Changing an antibody Fv against a HicA family toxin

The surface this antibody covers is a stretch of beta strands and their connecting loops, flanked by a helix and an acidic C-terminal tail. It belongs to the target, a bacterial HicA family toxin from a type II toxin-antitoxin system. All structures and binding outcomes here are computed predictions, with nothing measured at the bench.

Target sequence: MYNVIMKRKDVEQKLRKLGWWSGRHGGSHDIWTNGMMTTQVPRHKEINELTAKSILKKARINPPVEDE

Starting Fv: VH: EVQLVESGPALVKPTQTLTLTCSFSGFSVSEGYVKISWIRQPPGKALEWLALINLSKKSRYITYSSSLKTRLTISKDTSKSQVVLTMTNMDPVDTATYYCARQILPVKEVIFILDLWGRGTLVTVSS VL: QPVLTQPPSASGTPGQRVTISCSGSSSNSDDYAFSWYQQVPGTAPKLLIYGNDKRASGVPDRFSGSKSATSASLAISGLQSEDEADYYCAADDPNIDGRIVFGGGTKLTVL

The two are predicted to dock like this:
């Protein structure tokens, strides 16, 4: 099992590669979306591994909806 | 022009299943992130969100109210431009005006809004 | 009890400025984007304000919105008799995918 503290910038780069984008700052989190749903990304420089994995798993299984 | 029209029975007996149809027109389901939400309002009371479904032909995204999820089913027929809500085991407390509304993501903001509402349909649950 | 708390009523006289508050009860409320809906009796709700402070198309500039921390406020300046309606705050809660949470509503009476 690989235990890595993920840097926020790496989580954000992976989200962008998965087609998600950021368009809003919340009070405590940046709010990212695929156009259909959202995920909250903590504003800390480092993100807990379980939190980062949860964010990225949600993004992987929910790609952006393609136009017809 | 862009329209949403609710249809269904005006009167339902307790324990029966309610079926409501939202007929939509005047906008493209291929404009990405469009959803239909159902909201109800008992007479003289607050708005209560029930369920949503996205309108894409390529995907199916559904969310239900957590308190009502065992009683609700939402579906779509994009060829007919319709969304259908089914609610089982109706009770007099479910008497309300039922609305469908278009839920969109405005360009440049990660904000979901209900920008267009149907006129609503009153459903009375009484023996 | 609703996650978004509004006073049940408010009142003012023509020409006055009236505010309606909306309080989020959870710490997650600081991440909300607030919207406001107007419901004239006997009609469907209509979007007034979204994204905390942006007016929907066709809404007069005497309607304004704001957010401070976990609370939102709707202000109506130059109050008119046609402003008598129910006002609902709502939030896009990023923890609750895709759904909109409504406040309990405020009945505004124009005296």
């Amino acid at each position: 099992m690989y235990n890595v503290i993920m840097k926020r910038k790496d989580v954000e780069q992976k989200l962008r590669k998965l087609g998600w984008w950021s368009g809003r700052h919340g009070g405590s989190h940046d709010i990212w979306t695929n156009g259909m749903m959202t995920t909250q990304v903590p504003r800390h420089k480092e993100i807990n591994e379980l939190t980062a994995k949860s964010i990225l798993k949600k993004a992987r299984i929910n790609p952006p909806v393609e136009d017809e | 022009e862009v329209q949403l029209v609710e249809s269904g029975p005006a009167l339902v007996k307790p324990t029966q299943t309610l079926t409501l149809t939202c007929s939509f027109s005047g906008f493209s389901v291929s404009e990405g992130y469009v959803k239909i939400s159902w909201i109800r309002q008992p007479p003289g009371k607050a708005l209560e969100w029930l369920a949503l479904i996205n309108l894409s032909k390529k995907s199916r995204y559904i969310t239900y109210s957590s308190s009502l999820k065992t009683r609700l089913t939402i579906s779509k027929d994009t060829s007919k431009s319709q969304v259908v809500l089914t609610m089982t085991n109706m009770d007099p407390v479910d008497t309300a005006t039922y609305y469908c509304a278009r839920q969109i993501l405005p360009v440049k903001e990660v904000i979901f809004i209900l920008d267009l509402w149907g006129r609503g349909t009153l459903v009375t649950v009484s023996s | 009890q609703p996650v978004l708390t509004q006073p049940p009523s408010a009142s003012g006289t023509p020409g006055q400025r009236v505010t309606i508050s909306c309080s989020g009860s959870s710490s997650n409320s600081d991440d909300y984007a607030f919207s406001w809906y107007q419901q004239v009796p006997g009609t469907a709700p209509k979007l007034l304000i979204y994204g905390n402070d942006k007016r929907a198309s066709g809404v007069p500039d005497r309607f304004s919105g704001s957010k401070s921390a976990t609370s939102a406020s709707l202000a109506i300046s130059g109050l008119q008799s046609e402003d008598e309606a129910d006002y609902y705050c709502a939030a896009d809660d990023p923890n609750i995918d895709g759904r909109i949470v409504f406040g309990g509503g405020t009945k505004l009476t124009v005296l």

Numbering runs sequentially along each chain and follows no antibody scheme. Binder residues are marked VH or VL, and unmarked residues are the target's. In the starting model, CDR-L1 lies against the loop from Gly26 to Ser28, CDR-H3 crosses the strands, and CDR-H1 and CDR-H2 cover Met36 and the tail. CDR-L3 reaches Met37 and the helix at Lys58. Each variant is built on the incumbent, the best design so far, and compared with it.

1. With VH Glu109Leu, predicted binding is essentially unaffected. This CDR-H3 residue only grazes Gly23, whether acidic or hydrophobic, so its side chain probably has little to do. A hydrogen bond appears elsewhere, from VL Asn95 to Gln40, without a clear benefit. The starting design remains the incumbent.

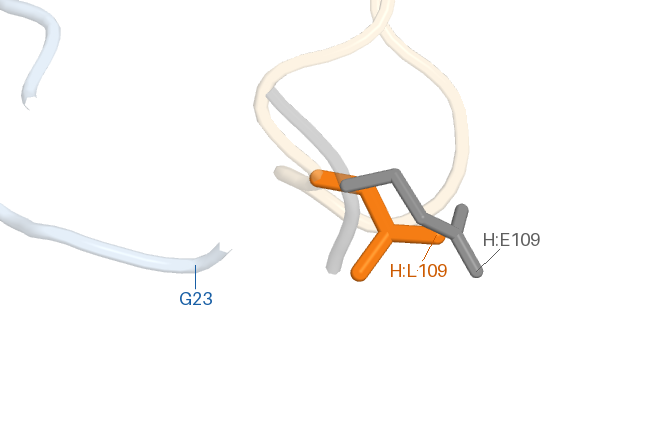
VH Glu109Leu beside Gly23, with the old side chain gray, the new one orange and the target's residues blue. Here and below, any dashes link polar atoms that lie close in one sampled model; a bond that most other predictions lack is treated as absent in the text.

2. The VL Tyr32Ala variant, modelled with the target, is seemingly a stronger binder. Both residues merely brush Arg24 from CDR-L1, and the contacts shift elsewhere. VH Lys58 gains a salt bridge to Glu66, VH Leu105 packs against Thr38, and the VH Glu109 backbone bonds to Arg24, while contacts with Trp21, Gly35 and Gln40 are lost. Removing an underused ring may let the Fv settle differently. This variant becomes the incumbent.

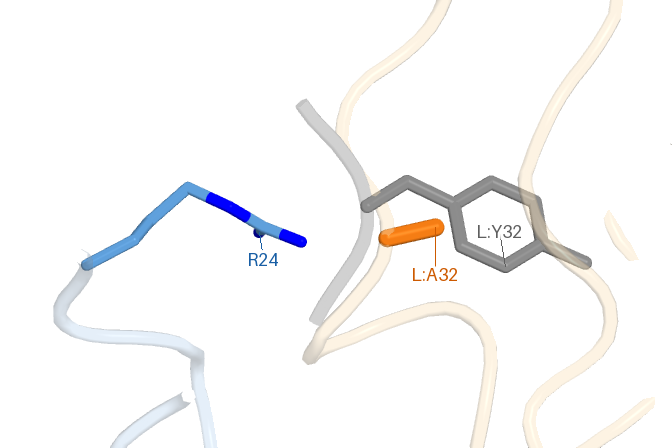
VL Tyr32Ala next to Arg24.

3. As far as predicted binding goes, VH Gly32Tyr is neutral. The CDR-H1 glycine hardly meets Val65, whereas tyrosine packs against Met36, Pro64 and Val65 and hydrogen bonds to the Asn34 backbone. However, VH Tyr33 loses Met36, and VH Ser30 and VH Lys57 lose their packing with Glu68. The ring seems to trade old contacts for new ones, and it is not kept.

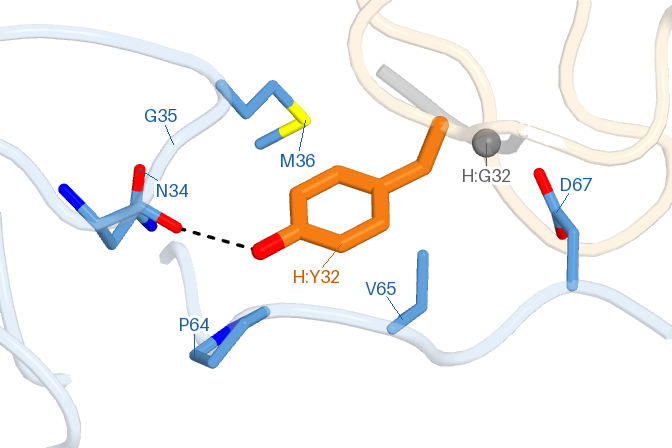
VH Gly32Tyr among Asn34, Met36, Pro64 and Val65.

4. For VH Val107Arg, computed binding stays about level. Valine has no persistent contact from this part of CDR-H3, while the longer arginine reaches Trp21. Arginine suits an aromatic face, but any gain may be offset at the tail, where VH Ser30 loses Glu68 and VH Lys58 loses its salt bridge. The incumbent stands.

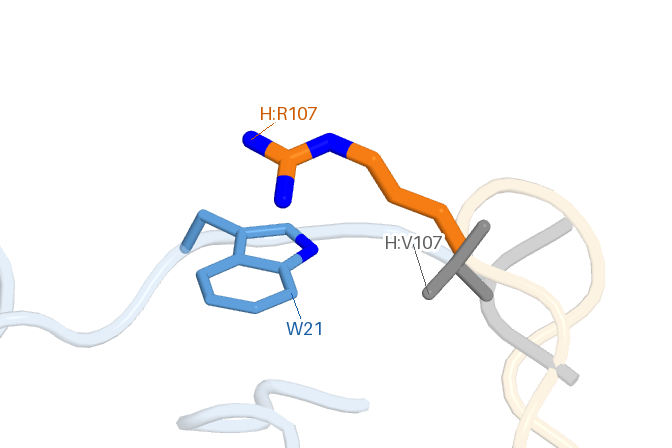
VH Val107Arg near Trp21.

5. The VH Lys35Gly variant is predicted to be a weaker binder. The CDR-H1 lysine packs against Met36 and hydrogen bonds to its backbone, and glycine does neither. VH Tyr33 also lets go of Met36, and tail contacts fall away. A side chain that reaches this backbone probably helps to hold the neighbouring loops in place, and the lysine stays.

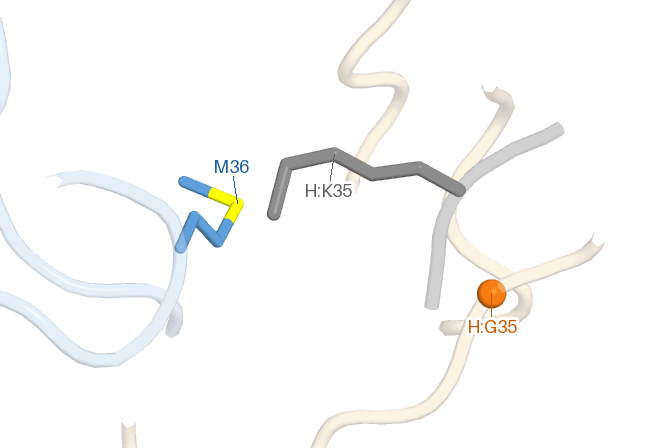
VH Lys35Gly opposite Met36.

6. Taken together, VH Tyr61Ser + VL Ala33Asp is strongly detrimental to predicted binding. In the incumbent, the CDR-H2 tyrosine rests on Met36 and Met37, and the CDR-L1 alanine on Arg24. The variant yields no reliable bound arrangement, so its contacts cannot be read. Losing the ring or crowding a charge into the alanine's place could each be responsible. Both changes are dropped.

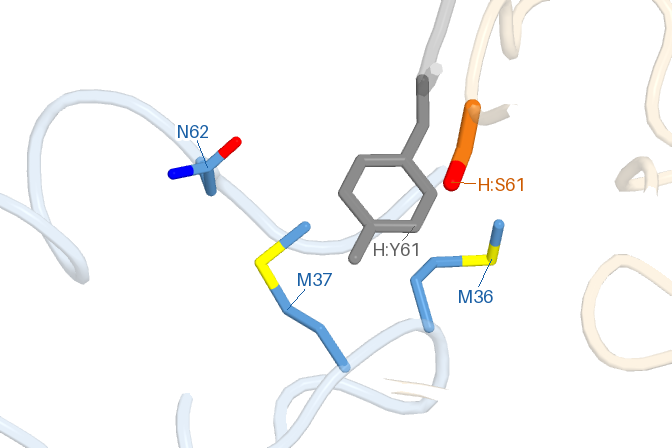
VH Tyr61Ser, one change of the pair, near Met36 and Met37.

7. With VH Phe112Ile + VL Asp97Tyr, predicted binding suffers badly. The CDR-H3 phenylalanine packs against Thr38, but isoleucine finds no lasting partner. In CDR-L3, tyrosine lies against Met36 and Met37, giving up the aspartate's hydrogen bonds to Thr38 and its salt bridge to Lys58. Both changes loosen the hold on Thr38, and their effects cannot be separated. Neither is kept.

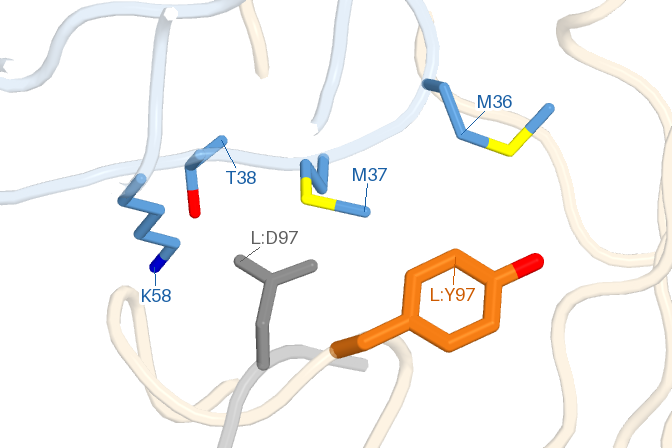
VL Asp97Tyr, one change of the pair, with Met36, Met37, Thr38 and Lys58.

8. In the model, the VH Asn54Asp variant is seemingly a stronger binder. This CDR-H2 position only skims Met36 before and after the amide becomes a carboxylate. Elsewhere, VH Lys35 stops packing against Met36, and VH Ser30 and VH Lys57 stop packing against Glu68. The contacts do not explain the improvement. VH Asp54 joins VL Ala32 in the new incumbent.

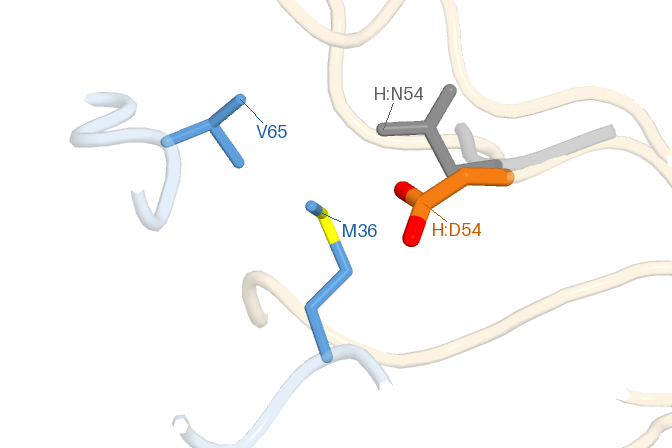
VH Asn54Asp near Met36 and Val65.

9. For modelled binding, VH Leu105Ser is highly detrimental. Leucine packs from CDR-H3 against Met37 and Thr38, while the small, polar serine holds no steady contact. VH Glu109 and VH Val110 also lose contacts with Arg24, and gains at Trp21, Met36 and Gln40 do not compensate. The leucine's nonpolar bulk probably seats the whole loop, and it is retained.

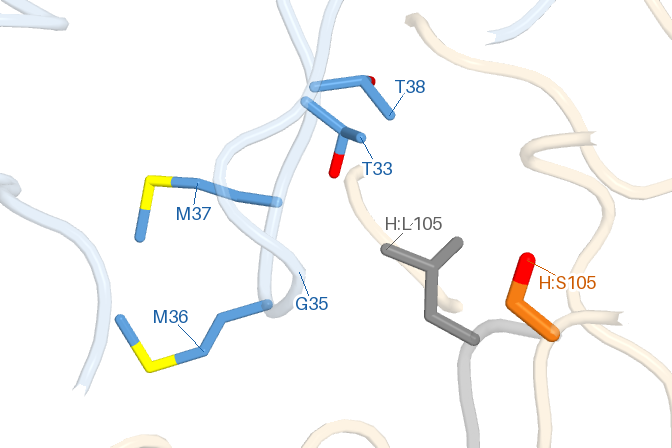
VH Leu105Ser facing Met37 and Thr38.

10. With VH Ser56Lys + VH Ile111Val, predicted binding improves. The CDR-H2 serine scarcely reaches Asp67, but lysine packs against Val65 and Asp67 and hydrogen bonds to the Val65 backbone. A long, positive side chain is a natural match for an acidic tail. VH position 111, in CDR-H3, makes no steady contact either way, but it could act indirectly, so the gain belongs to the pair. Both enter the incumbent.

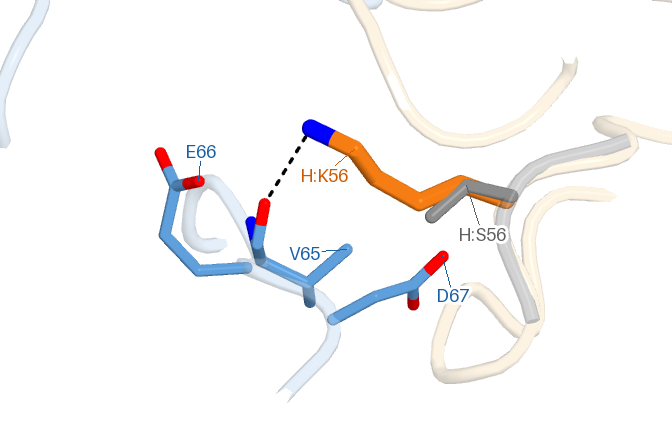
VH Ser56Lys, one change of the pair, beside Val65, Glu66 and Asp67.

11. The VH Leu105Arg variant is, by prediction, a far weaker binder. Arginine gives up the leucine's packing against Met37 and Thr38 and only brushes Trp21, Thr33 and Gly35. VH Tyr33 and VH Lys35 lose their hold on Met36, and a new salt bridge from VH Lys56 to Asp67 does not rescue the complex. Since serine also fares badly, the site seems to need a fitting hydrophobic group, which length alone cannot supply. Leucine stays.

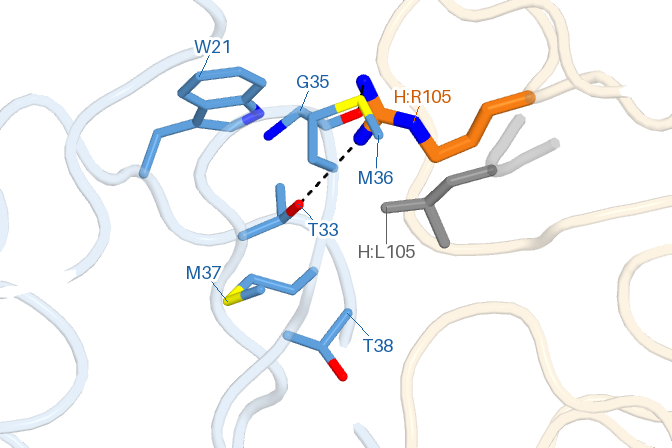
VH Leu105Arg with Trp21, Thr33, Gly35, Met37 and Thr38.

12. As far as computed binding goes, VL Asp97Asn is neutral. Asparagine loses the salt bridge to Lys58, but still packs against Met37 and forms hydrogen bonds with Thr38, including its backbone. The negative charge thus appears dispensable when a polar group of similar size finds other partners. The incumbent keeps its aspartate.

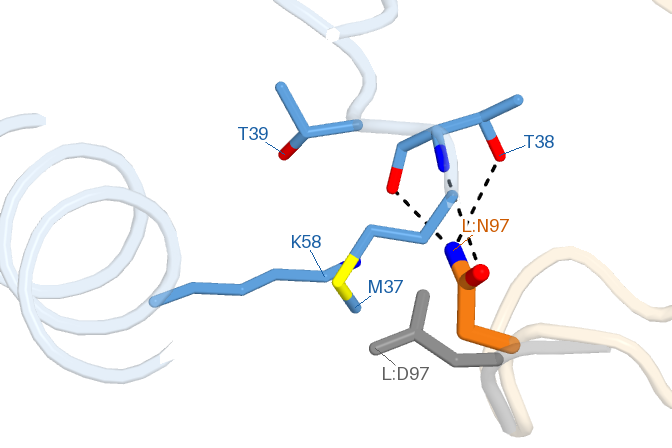
VL Asp97Asn near Met37, Thr38 and Lys58.

13. Under VH Tyr61Lys + VH Val110Gln, predicted binding suffers. Lysine makes only glancing contact with Met36 and Met37, where tyrosine packs. In CDR-H3, glutamine preserves the valine's contacts with Gly23, Arg24 and Thr33 and adds a hydrogen bond to Thr33. The lost ring is a plausible cause, although neither change is tested alone. The pair is set aside.

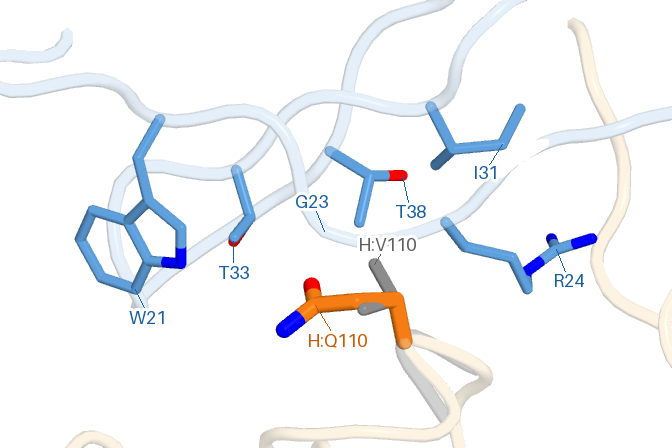
VH Val110Gln, one change of the pair, against Gly23, Arg24 and Thr33.

14. Modelled in the complex, the VH Lys35Gln variant is seemingly no different as a binder. Glutamine makes the same hydrogen bond to the Met36 backbone as lysine. Nearby, VH Asp54 gains packing against Met36 and VH Lys56 loses its bond to Val65. Set beside the glycine result, this suggests that reach and a hydrogen bond donor matter more than charge. The incumbent is unchanged.

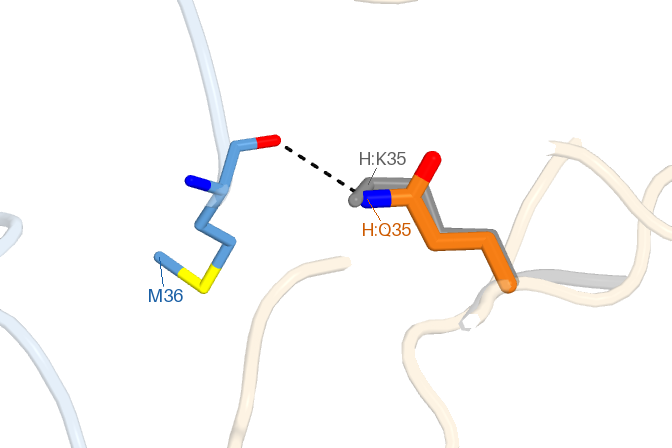
VH Lys35Gln opposite Met36.

15. In terms of expected binding, VH Tyr61Phe + VL Pro94Arg is neutral. Phenylalanine packs against Met36 and Met37 as tyrosine does, which suggests that the ring does this work without the hydroxyl. In CDR-L3, proline hardly touches Gln40, while arginine bonds to it through its own backbone, where an amide hydrogen is now available. Opposing effects could be hidden in the pair, and neither change is carried forward.

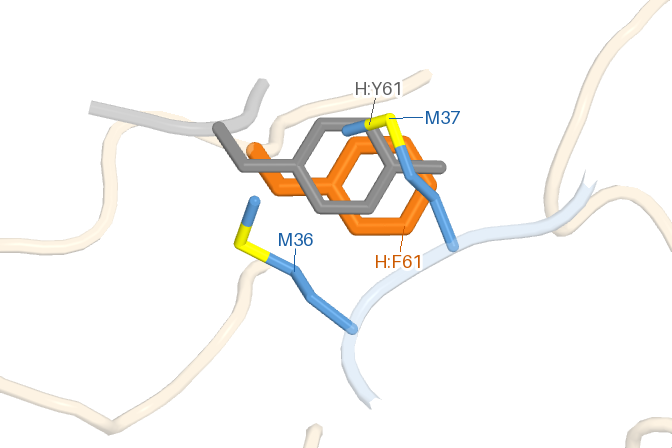
VH Tyr61Phe, one change of the pair, over Met36 and Met37.

16. With VH Lys58Tyr, predicted binding is about the same. The CDR-H2 lysine uses its backbone to hydrogen bond to Asp67, whereas tyrosine packs against Glu68. The tail seems to accept either arrangement at this position, and the incumbent stands.

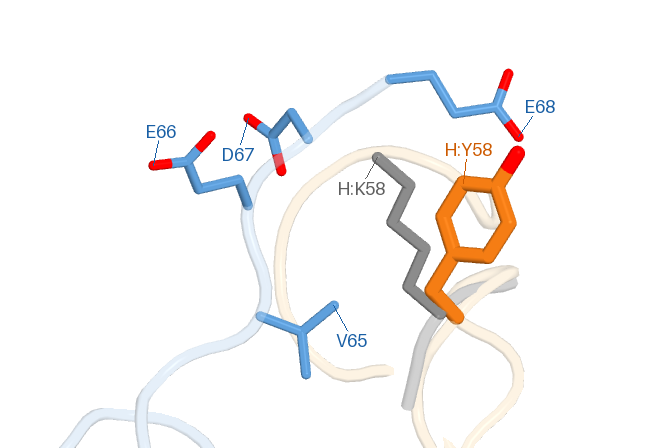
VH Lys58Tyr alongside the tail from Val65 to Glu68.

The best design overall is the incumbent from variant 10, carrying VL Tyr32Ala + VH Asn54Asp + VH Ser56Lys + VH Ile111Val. It is predicted to bind far better than the starting Fv, and its interface is modelled with confidence.

Final Fv: VH: EVQLVESGPALVKPTQTLTLTCSFSGFSVSEGYVKISWIRQPPGKALEWLALIDLKKKSRYITYSSSLKTRLTISKDTSKSQVVLTMTNMDPVDTATYYCARQILPVKEVVFILDLWGRGTLVTVSS VL: QPVLTQPPSASGTPGQRVTISCSGSSSNSDDAAFSWYQQVPGTAPKLLIYGNDKRASGVPDRFSGSKSATSASLAISGLQSEDEADYYCAADDPNIDGRIVFGGGTKLTVL

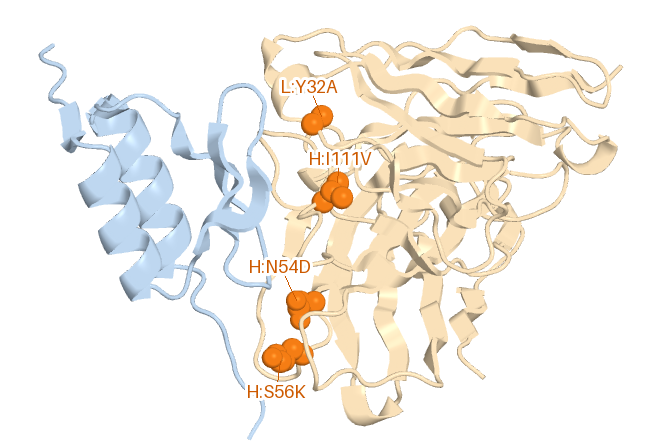
The final complex, with the target pale blue, the binder pale orange and the side chains that differ from the start as orange spheres.

For this target, the predictions favor a close fit around Met36, Met37 and Thr38. The clearest needs are a hydrophobic side chain such as leucine at VH 105, and a long hydrogen bond donor, lysine or glutamine, at VH 35. An aromatic ring at VH 61 also seems preferred, though that evidence comes from paired changes. VL 97 accepts either aspartate or asparagine.

On one flank, VL Asp30 and VL Asp31 hydrogen bond along Gly27 to His29, while VL Ala33 and VH Val110 rest against Arg24. The two aspartates are never varied, so their importance is inferred from the model alone. On the other flank, VH Tyr33 and the lysines at VH 56 to 58 hold the tail. The predictions also favor alanine over tyrosine at VL 32, aspartate over asparagine at VH 54, and VH Lys56 together with VH Val111.

They weigh against serine or arginine at VH 105, glycine at VH 35, and the tested pairs that remove the aromatic ring at VH 61 or VH 112. Extra contacts at the rim, as at VH 32 and VH 107, bring no predicted gain when others are lost in exchange.